The site on this target, a bacterial PLD phosphodiesterase domain-containing protein, poses a problem of mixed chemistry. Its strands and loops set hydrophobic side chains beside glycines, charged residues and accessible backbone. A binder has to cover the greasy parts without leaving polar groups buried and unpaired.

Target sequence: MRKFISQNETIFKRIEALEQNQLTTNTNIDKIFKALESKDHLQQQGIFFNGQIFDAHKFVSDLIRKAQNNIVLIDNYIDDSTLTLFQKNQNVSVTIYTYSISKTLKLDLEKYNQQYKKIEIKTNKNFHDRFLIIDDKEIYLIGASLKDLGKKVFGFSLLKDIDVNFYKKLTA

The starting design, a helical minibinder of 82 residues: SRQAKLLATVKAQIRLARIYKKNGGLTPAQLREYNELYRLMKKYTKGNQKLHSKVFQFLMRMFNEDVPEEGVEEILEAVANS

In silico complex, binder last:
Amino acid sequence: MRKFISQNETIFKRIEALEQNQLTTNTNIDKIFKALESKDHLQQQGIFFNGQIFDAHKFVSDLIRKAQNNIVLIDNYIDDSTLTLFQKNQNVSVTIYTYSISKTLKLDLEKYNQQYKKIEIKTNKNFHDRFLIIDDKEIYLIGASLKDLGKKVFGFSLLKDIDVNFYKKLTA
Amino acid sequence: SRQAKLLATVKAQIRLARIYKKNGGLTPAQLREYNELYRLMKKYTKGNQKLHSKVFQFLMRMFNEDVPEEGVEEILEAVANS
Repeated sequence: MRKFISQNETIFKRIEALEQNQLTTNTNIDKIFKALESKDHLQQQGIFFNGQIFDAHKFVSDLIRKAQNNIVLIDNYIDDSTLTLFQKNQNVSVTIYTYSISKTLKLDLEKYNQQYKKIEIKTNKNFHDRFLIIDDKEIYLIGASLKDLGKKVFGFSLLKDIDVNFYKKLTA
Repeated sequence: SRQAKLLATVKAQIRLARIYKKNGGLTPAQLREYNELYRLMKKYTKGNQKLHSKVFQFLMRMFNEDVPEEGVEEILEAVANS
């Protein structure tokens, strides 16, 4: 079983210059923003700040609704509010990898699974990142637990260049 | 260099996260600036998923938590040495 996508082999060179000049950085950003504004890439990442409760929930709900086959959530901190998000799509299998399963979560899961399409929850303590994976194809890196939507700044980044087996390396 | 551009990008993102924490928000212009920096950070970490995730999660912590200066120094060092 492949447990990791080769992160060091697929990846990035980095920039090391230290510039504290805010005016120079802002000017360069404005130029780049104008060049990229006509691109279709704006929908591939974003950030929802505190108080954008509806927008953050809508974004996540839309991802869940568009799934055709399966959803995998990697999130170390979940509760029953996390489970209720998946009510929005009763046609796909859902697997959640989390740090631990409390007695309360186990009871909530049992009640949820009596009423709705079954969610499988598995433990894995090796995750430091959160991912929402749609149909084994779209991997969304997410910046806050789904239970905290609207309560914390929530960033996302679609990882288009990542092998679909990446999450399988994380789920051993 | 690509590393130099990434470092400048992350420093600018940290500055905006500090503004957010101090003021309780960003102006529309600052939000647009952050979204472009976010796109650049993703561009400059392409091919290095481990660094991308490390920088991404650090920045999310900057917005949501009180990150000590030692943590800021560590991430900037990691970017500079990448």

All structures and binding outcomes here come from computation, not experiment. Each round alters the best design so far, called the parent.

## Round 1: Y38M

With Y38M, in the binder's second helix, computed binding goes up sharply. The tyrosine lies against target Q45 and G46 and hydrogen bonds to the backbone of F156. Methionine gives up that bond but extends the packing to target I47, and the pose shifts. A flexible hydrophobic chain probably fits this strand better than a rigid ring. M38 is carried forward.

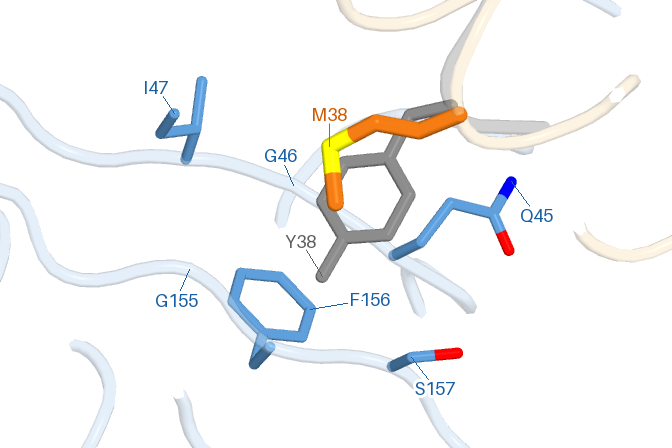
Y38M near target Q45, G46, I47 and F156, with the old side chain gray, the new one orange and target residues blue. Only one of the repeated predictions is pictured each time, with dashes for its possible hydrogen bonds; some don't hold up in repeat predictions, and the text doesn't count them.

## Round 2: L31Q

L31Q brings another large rise in computed binding and joins the parent. Both side chains rest on target F49, so that contact alone does not explain the gain. The benefit may lie further along helix 2, where binder Y34 now reaches target F49 and binder K42 gains a hydrogen bond to target S157.

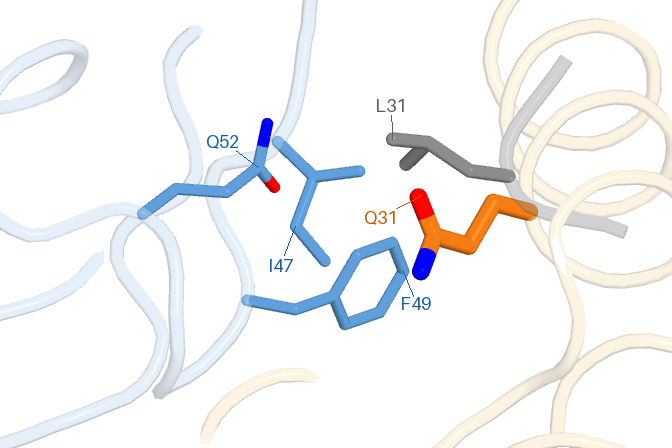
L31Q beside target I47, F49 and Q52.

## Round 3: P28W and K42S

Pairing P28W with K42S sends computed binding down, so the parent stays. Binder position 28 makes no lasting contact in either form. Binder K42 hydrogen bonds to target S157 and the backbone of Q44 and L158, whereas the short serine only grazes Q45 and S157. Losing those bonds is the likely cost, though the changes are not tested apart.

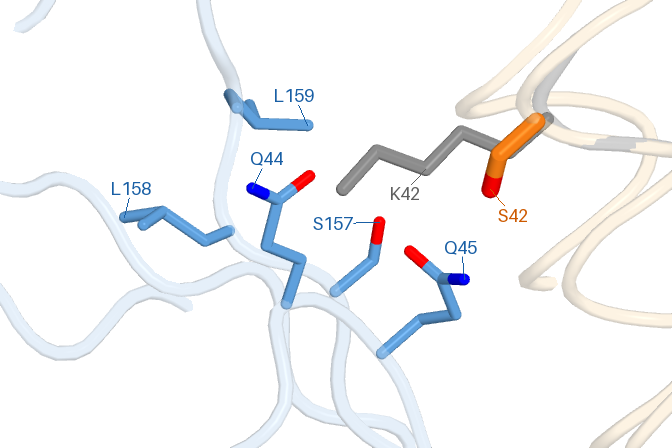
K42S among target Q44, Q45, S157 and L158.

## Round 4: N35W

N35W leaves computed binding about level and is not kept. The asparagine, on helix 2, only brushes target G46 and I47. Tryptophan covers both, reaches target L42 and F156, and hydrogen bonds to the I47 backbone. The contacts do not explain why this larger footprint earns nothing.

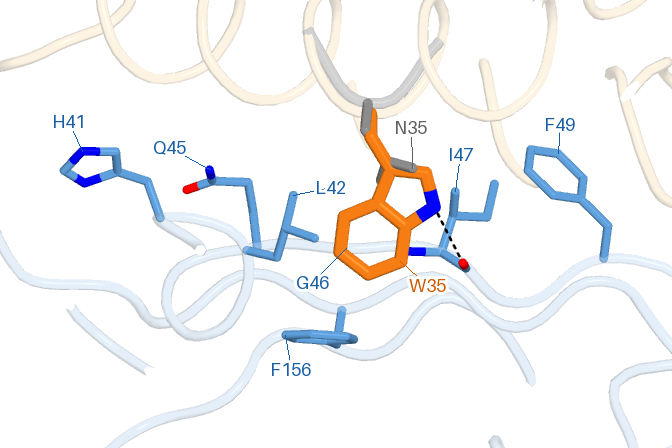
N35W with target L42, G46, I47 and F156.

## Round 5: Q31L and N64E

Computed binding drops steeply with Q31L and N64E, and both are discarded. The variant cannot be placed reliably on the target. In the parent, N64 on helix 3 sits against target K152 and V153 and hydrogen bonds to the V153 backbone. Glutamate lacks the amide's hydrogen bond donor, which may matter, but Q31L also undoes the favorable change of round 2.

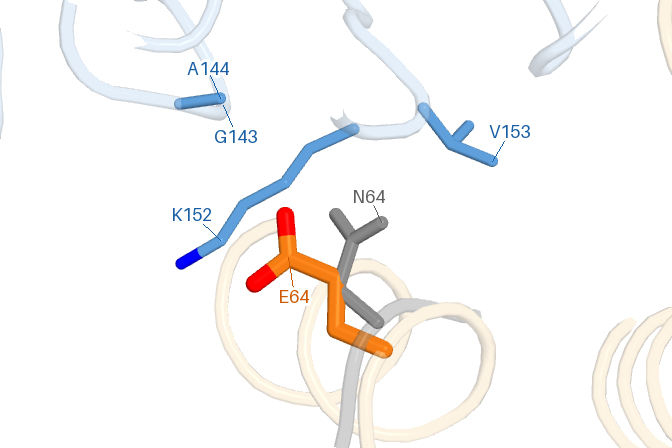
N64E near target K152 and V153, with the variant overlaid on the parent's pose.

## Round 6: N35T and H52K

Together, N35T and H52K take computed binding far down, and the parent stands. Binder H52, on helix 3, hydrogen bonds to target S157. The variant adopts a different pose, in which its K52 merely skims target Q43 and Q45 and its T35 has no stable partner. The lost histidine bond is a plausible cause, but threonine may contribute.

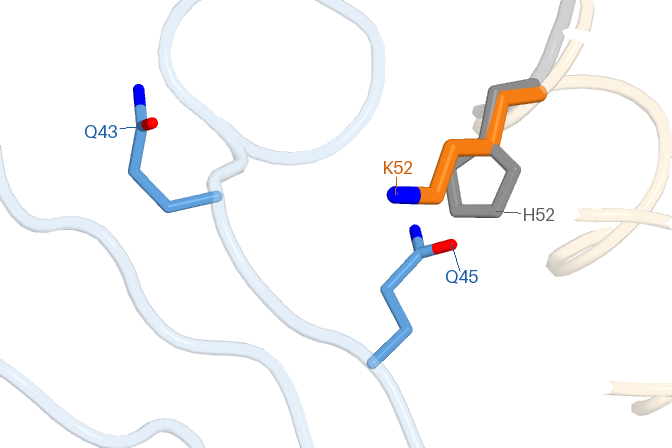
H52K near target Q43 and Q45, with the parent overlaid on the new pose.

## Round 7: N64F

N64F alone lowers computed binding greatly and is rejected. No dependable pose emerges. Phenylalanine is bulkier than asparagine and cannot reproduce its hydrogen bond to the backbone of target V153, which suggests that this loop favors a small polar partner.

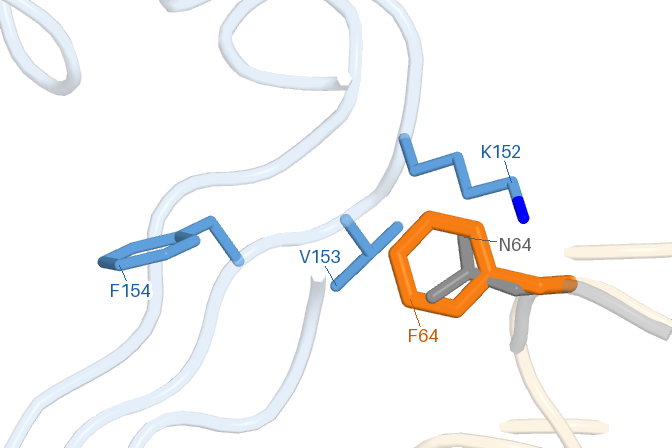
N64F by target K152, V153 and F154, with the variant superposed on the parent's pose.

## Round 8: N35R and Q57S

Computed binding goes up with N35R and Q57S, and both enter the parent. Where asparagine hardly met the target, arginine lies along target I47 and F49 and hydrogen bonds to Q52 and the I47 backbone. Its long stem and polar tip seem suited to this mixed patch. On helix 3, serine keeps glutamine's hydrogen bond to target D129 but loses the packing there and the bond to the I142 backbone. The pose shifts, and binder F63 leaves target I47. Neither change can be credited separately.

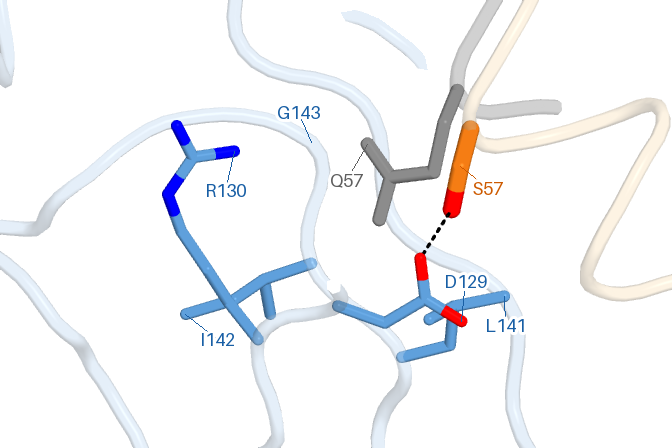
Q57S beside target D129, R130 and I142.

## Round 9: K42L and F63Y

K42L with F63Y brings computed binding down, and neither is retained. Leucine trades the lysine's hydrogen bonds for nonpolar contact with target L159. Tyrosine, on helix 3, keeps the ring's contacts with target F49 and V153 and adds I47. In the shifted pose, binder R32 forms a salt bridge with target D30 but approaches the like charge of target K34, while binder R35 loses target I47. The lost bonds probably outweigh the gains.

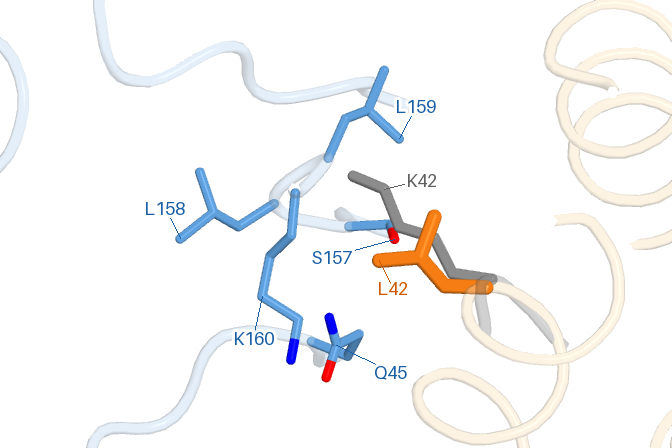
K42L near target S157, L158 and L159, with the parent superposed on the new pose.

## Round 10: K42N and N64M

A large fall in computed binding follows K42N and N64M, leaving the parent in place. The binder shifts, its N42 rests on target Q45, and its M64 scarcely reaches target V153. Both positions lose their hydrogen bonds to the target backbone, and either loss could drive the result.

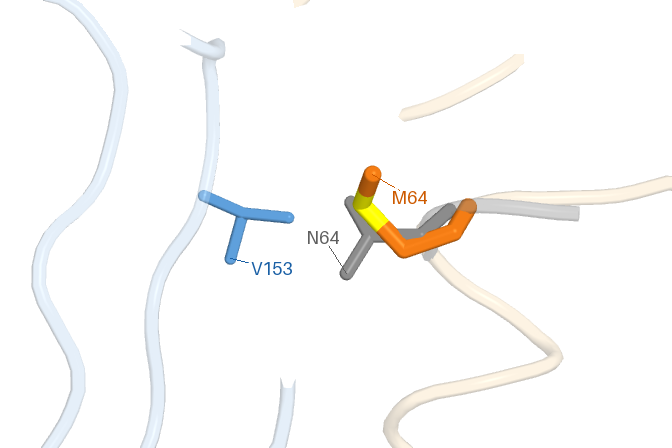
N64M beside target V153, with the parent placed in the new pose.

## Round 11: F56N and S57R

With F56N and S57R, computed binding goes down heavily, and the pair is dropped. Binder F56 spreads from helix 3 across target L141 to G143 and G155 to S157, where the glycines presumably leave room for a ring. Asparagine holds none of this surface. Arginine loses the serine's bond to target D129 and only brushes F33 as the pose moves. Removing the ring probably matters, though its effect is not isolated.

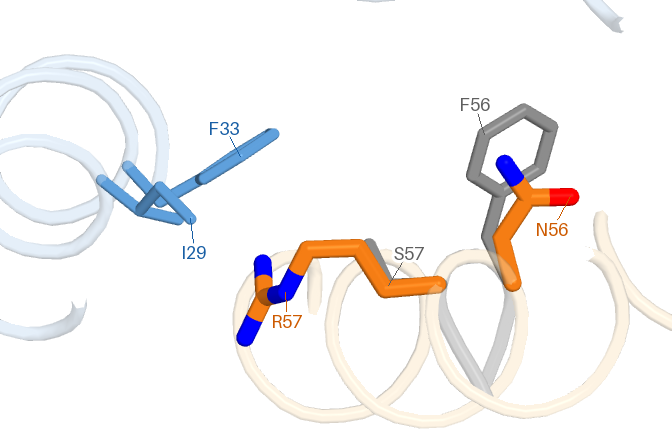
F56N and S57R with target I29 and F33, the parent overlaid on the new pose.

## Round 12: M38A and M60L

The changes M38A and M60L lower computed binding and are set aside. Alanine makes a backbone hydrogen bond with target Q45 but surrenders the packing along Q45 to I47. On helix 3, leucine keeps target G143 and gains V153 while losing I47 and G155. The longer methionines may fill these spaces better.

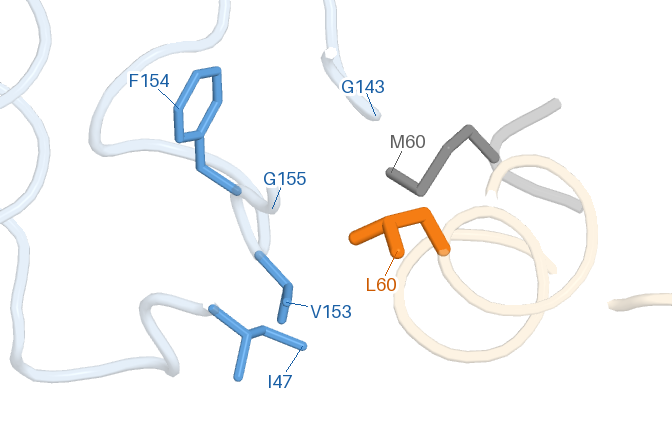
M60L amid target I47, G143, V153 and G155.

## Round 13: M60F

Computed binding is essentially unchanged by M60F, so the parent keeps methionine. The ring retains target I47, G143 and G155 and adds V153 and F154. However, binder F56 loses target G155, and binder Q49 loses its bond to the backbone of target D161. These gains and losses may cancel.

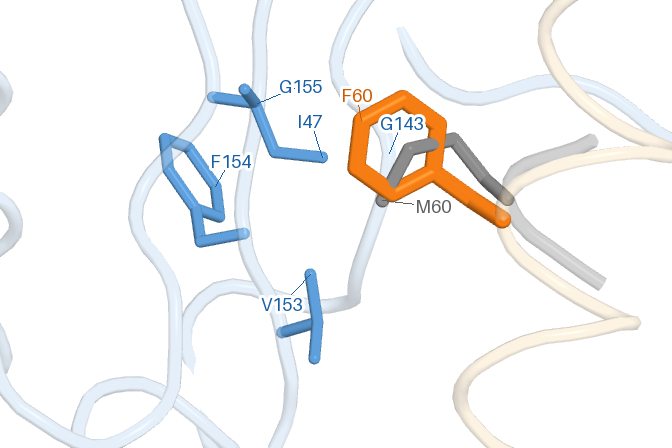
M60F amid target I47, G143, V153, F154 and G155.

## Round 14: Q31Y and N64L

Combining Q31Y and N64L drives computed binding far down, and neither goes forward. Without a trustworthy pose, the tyrosine's fit against target F49 is unknown. Leucine is close to asparagine in size but cannot make its bond to target V153, which fits the earlier results at binder position 64.

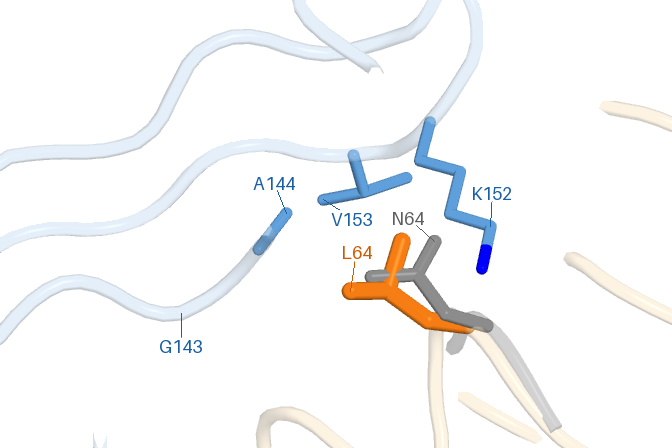
N64L near target K152 and V153, with the variant placed in the parent's pose.

## Round 15: M60R

M60R cuts computed binding severely and is rejected. The variant has no reliable pose. Methionine occupies an uncharged patch formed by target I47, G143 and G155. Since phenylalanine is tolerated there, burying a charge is a likelier problem than bulk.

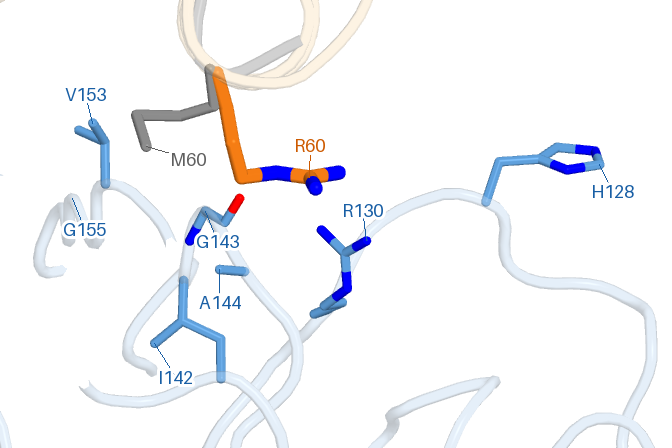
M60R near target R130, G143, V153 and G155, with the variant overlaid on the parent's pose.

## Round 16: E65D

After E65D, computed binding holds roughly steady, and the change is not adopted. This binder loop position goes from no regular contact to a glancing one with target K152, so it appears peripheral. Binder Q49 also loses its bond to the backbone of target D161, at no evident cost.

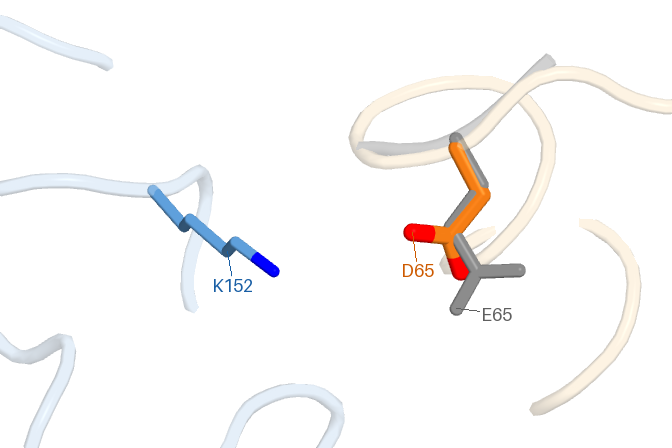
E65D beside target K152.

## What this target wants

The best design is the one from round 8, carrying L31Q, N35R, Y38M and Q57S. Its computed binding is far above that of the start, and its interface is predicted with confidence.

Final sequence: SRQAKLLATVKAQIRLARIYKKNGGLTPAQQREYRELMRLMKKYTKGNQKLHSKVFSFLMRMFNEDVPEEGVEEILEAVANS

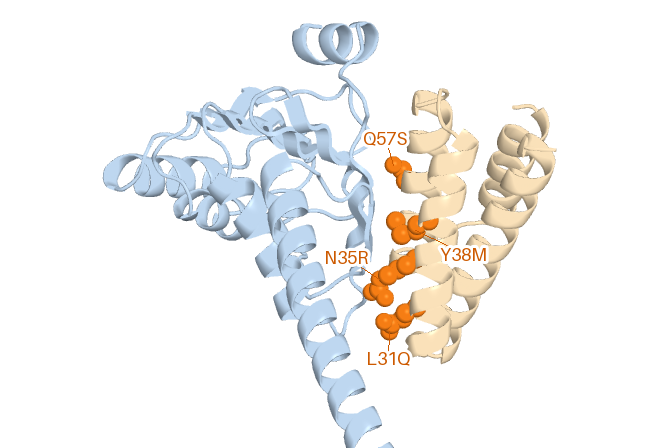
The final complex, with the target pale blue, the binder pale orange and side chains that differ from the start as orange spheres.

The predictions favor hydrophobic side chains over the target's glycine-bearing strands. On the binder, that means an aromatic F56, a flexible M38, and methionine or phenylalanine at position 60. Binder Y20, L26, Y34 and F63 gather around target F49, where glutamine at binder position 31 fares better than leucine.

Around this core, the predictions favor polar side chains that reach the target backbone: binder N64 to target V153, binder K42 to target Q44 and L158, and binder R35, favored together with S57, to target I47. Binder H52 and S57 add hydrogen bonds to target S157 and D129, respectively.

The predictions argue against arginine at binder position 60 and against replacing N64. Every variant that replaces K42, H52 or F56 also loses computed binding, though always alongside a second change. Extra contact alone is not enough, since large rings at positions 35 and 60 touch more of the target without raising computed binding.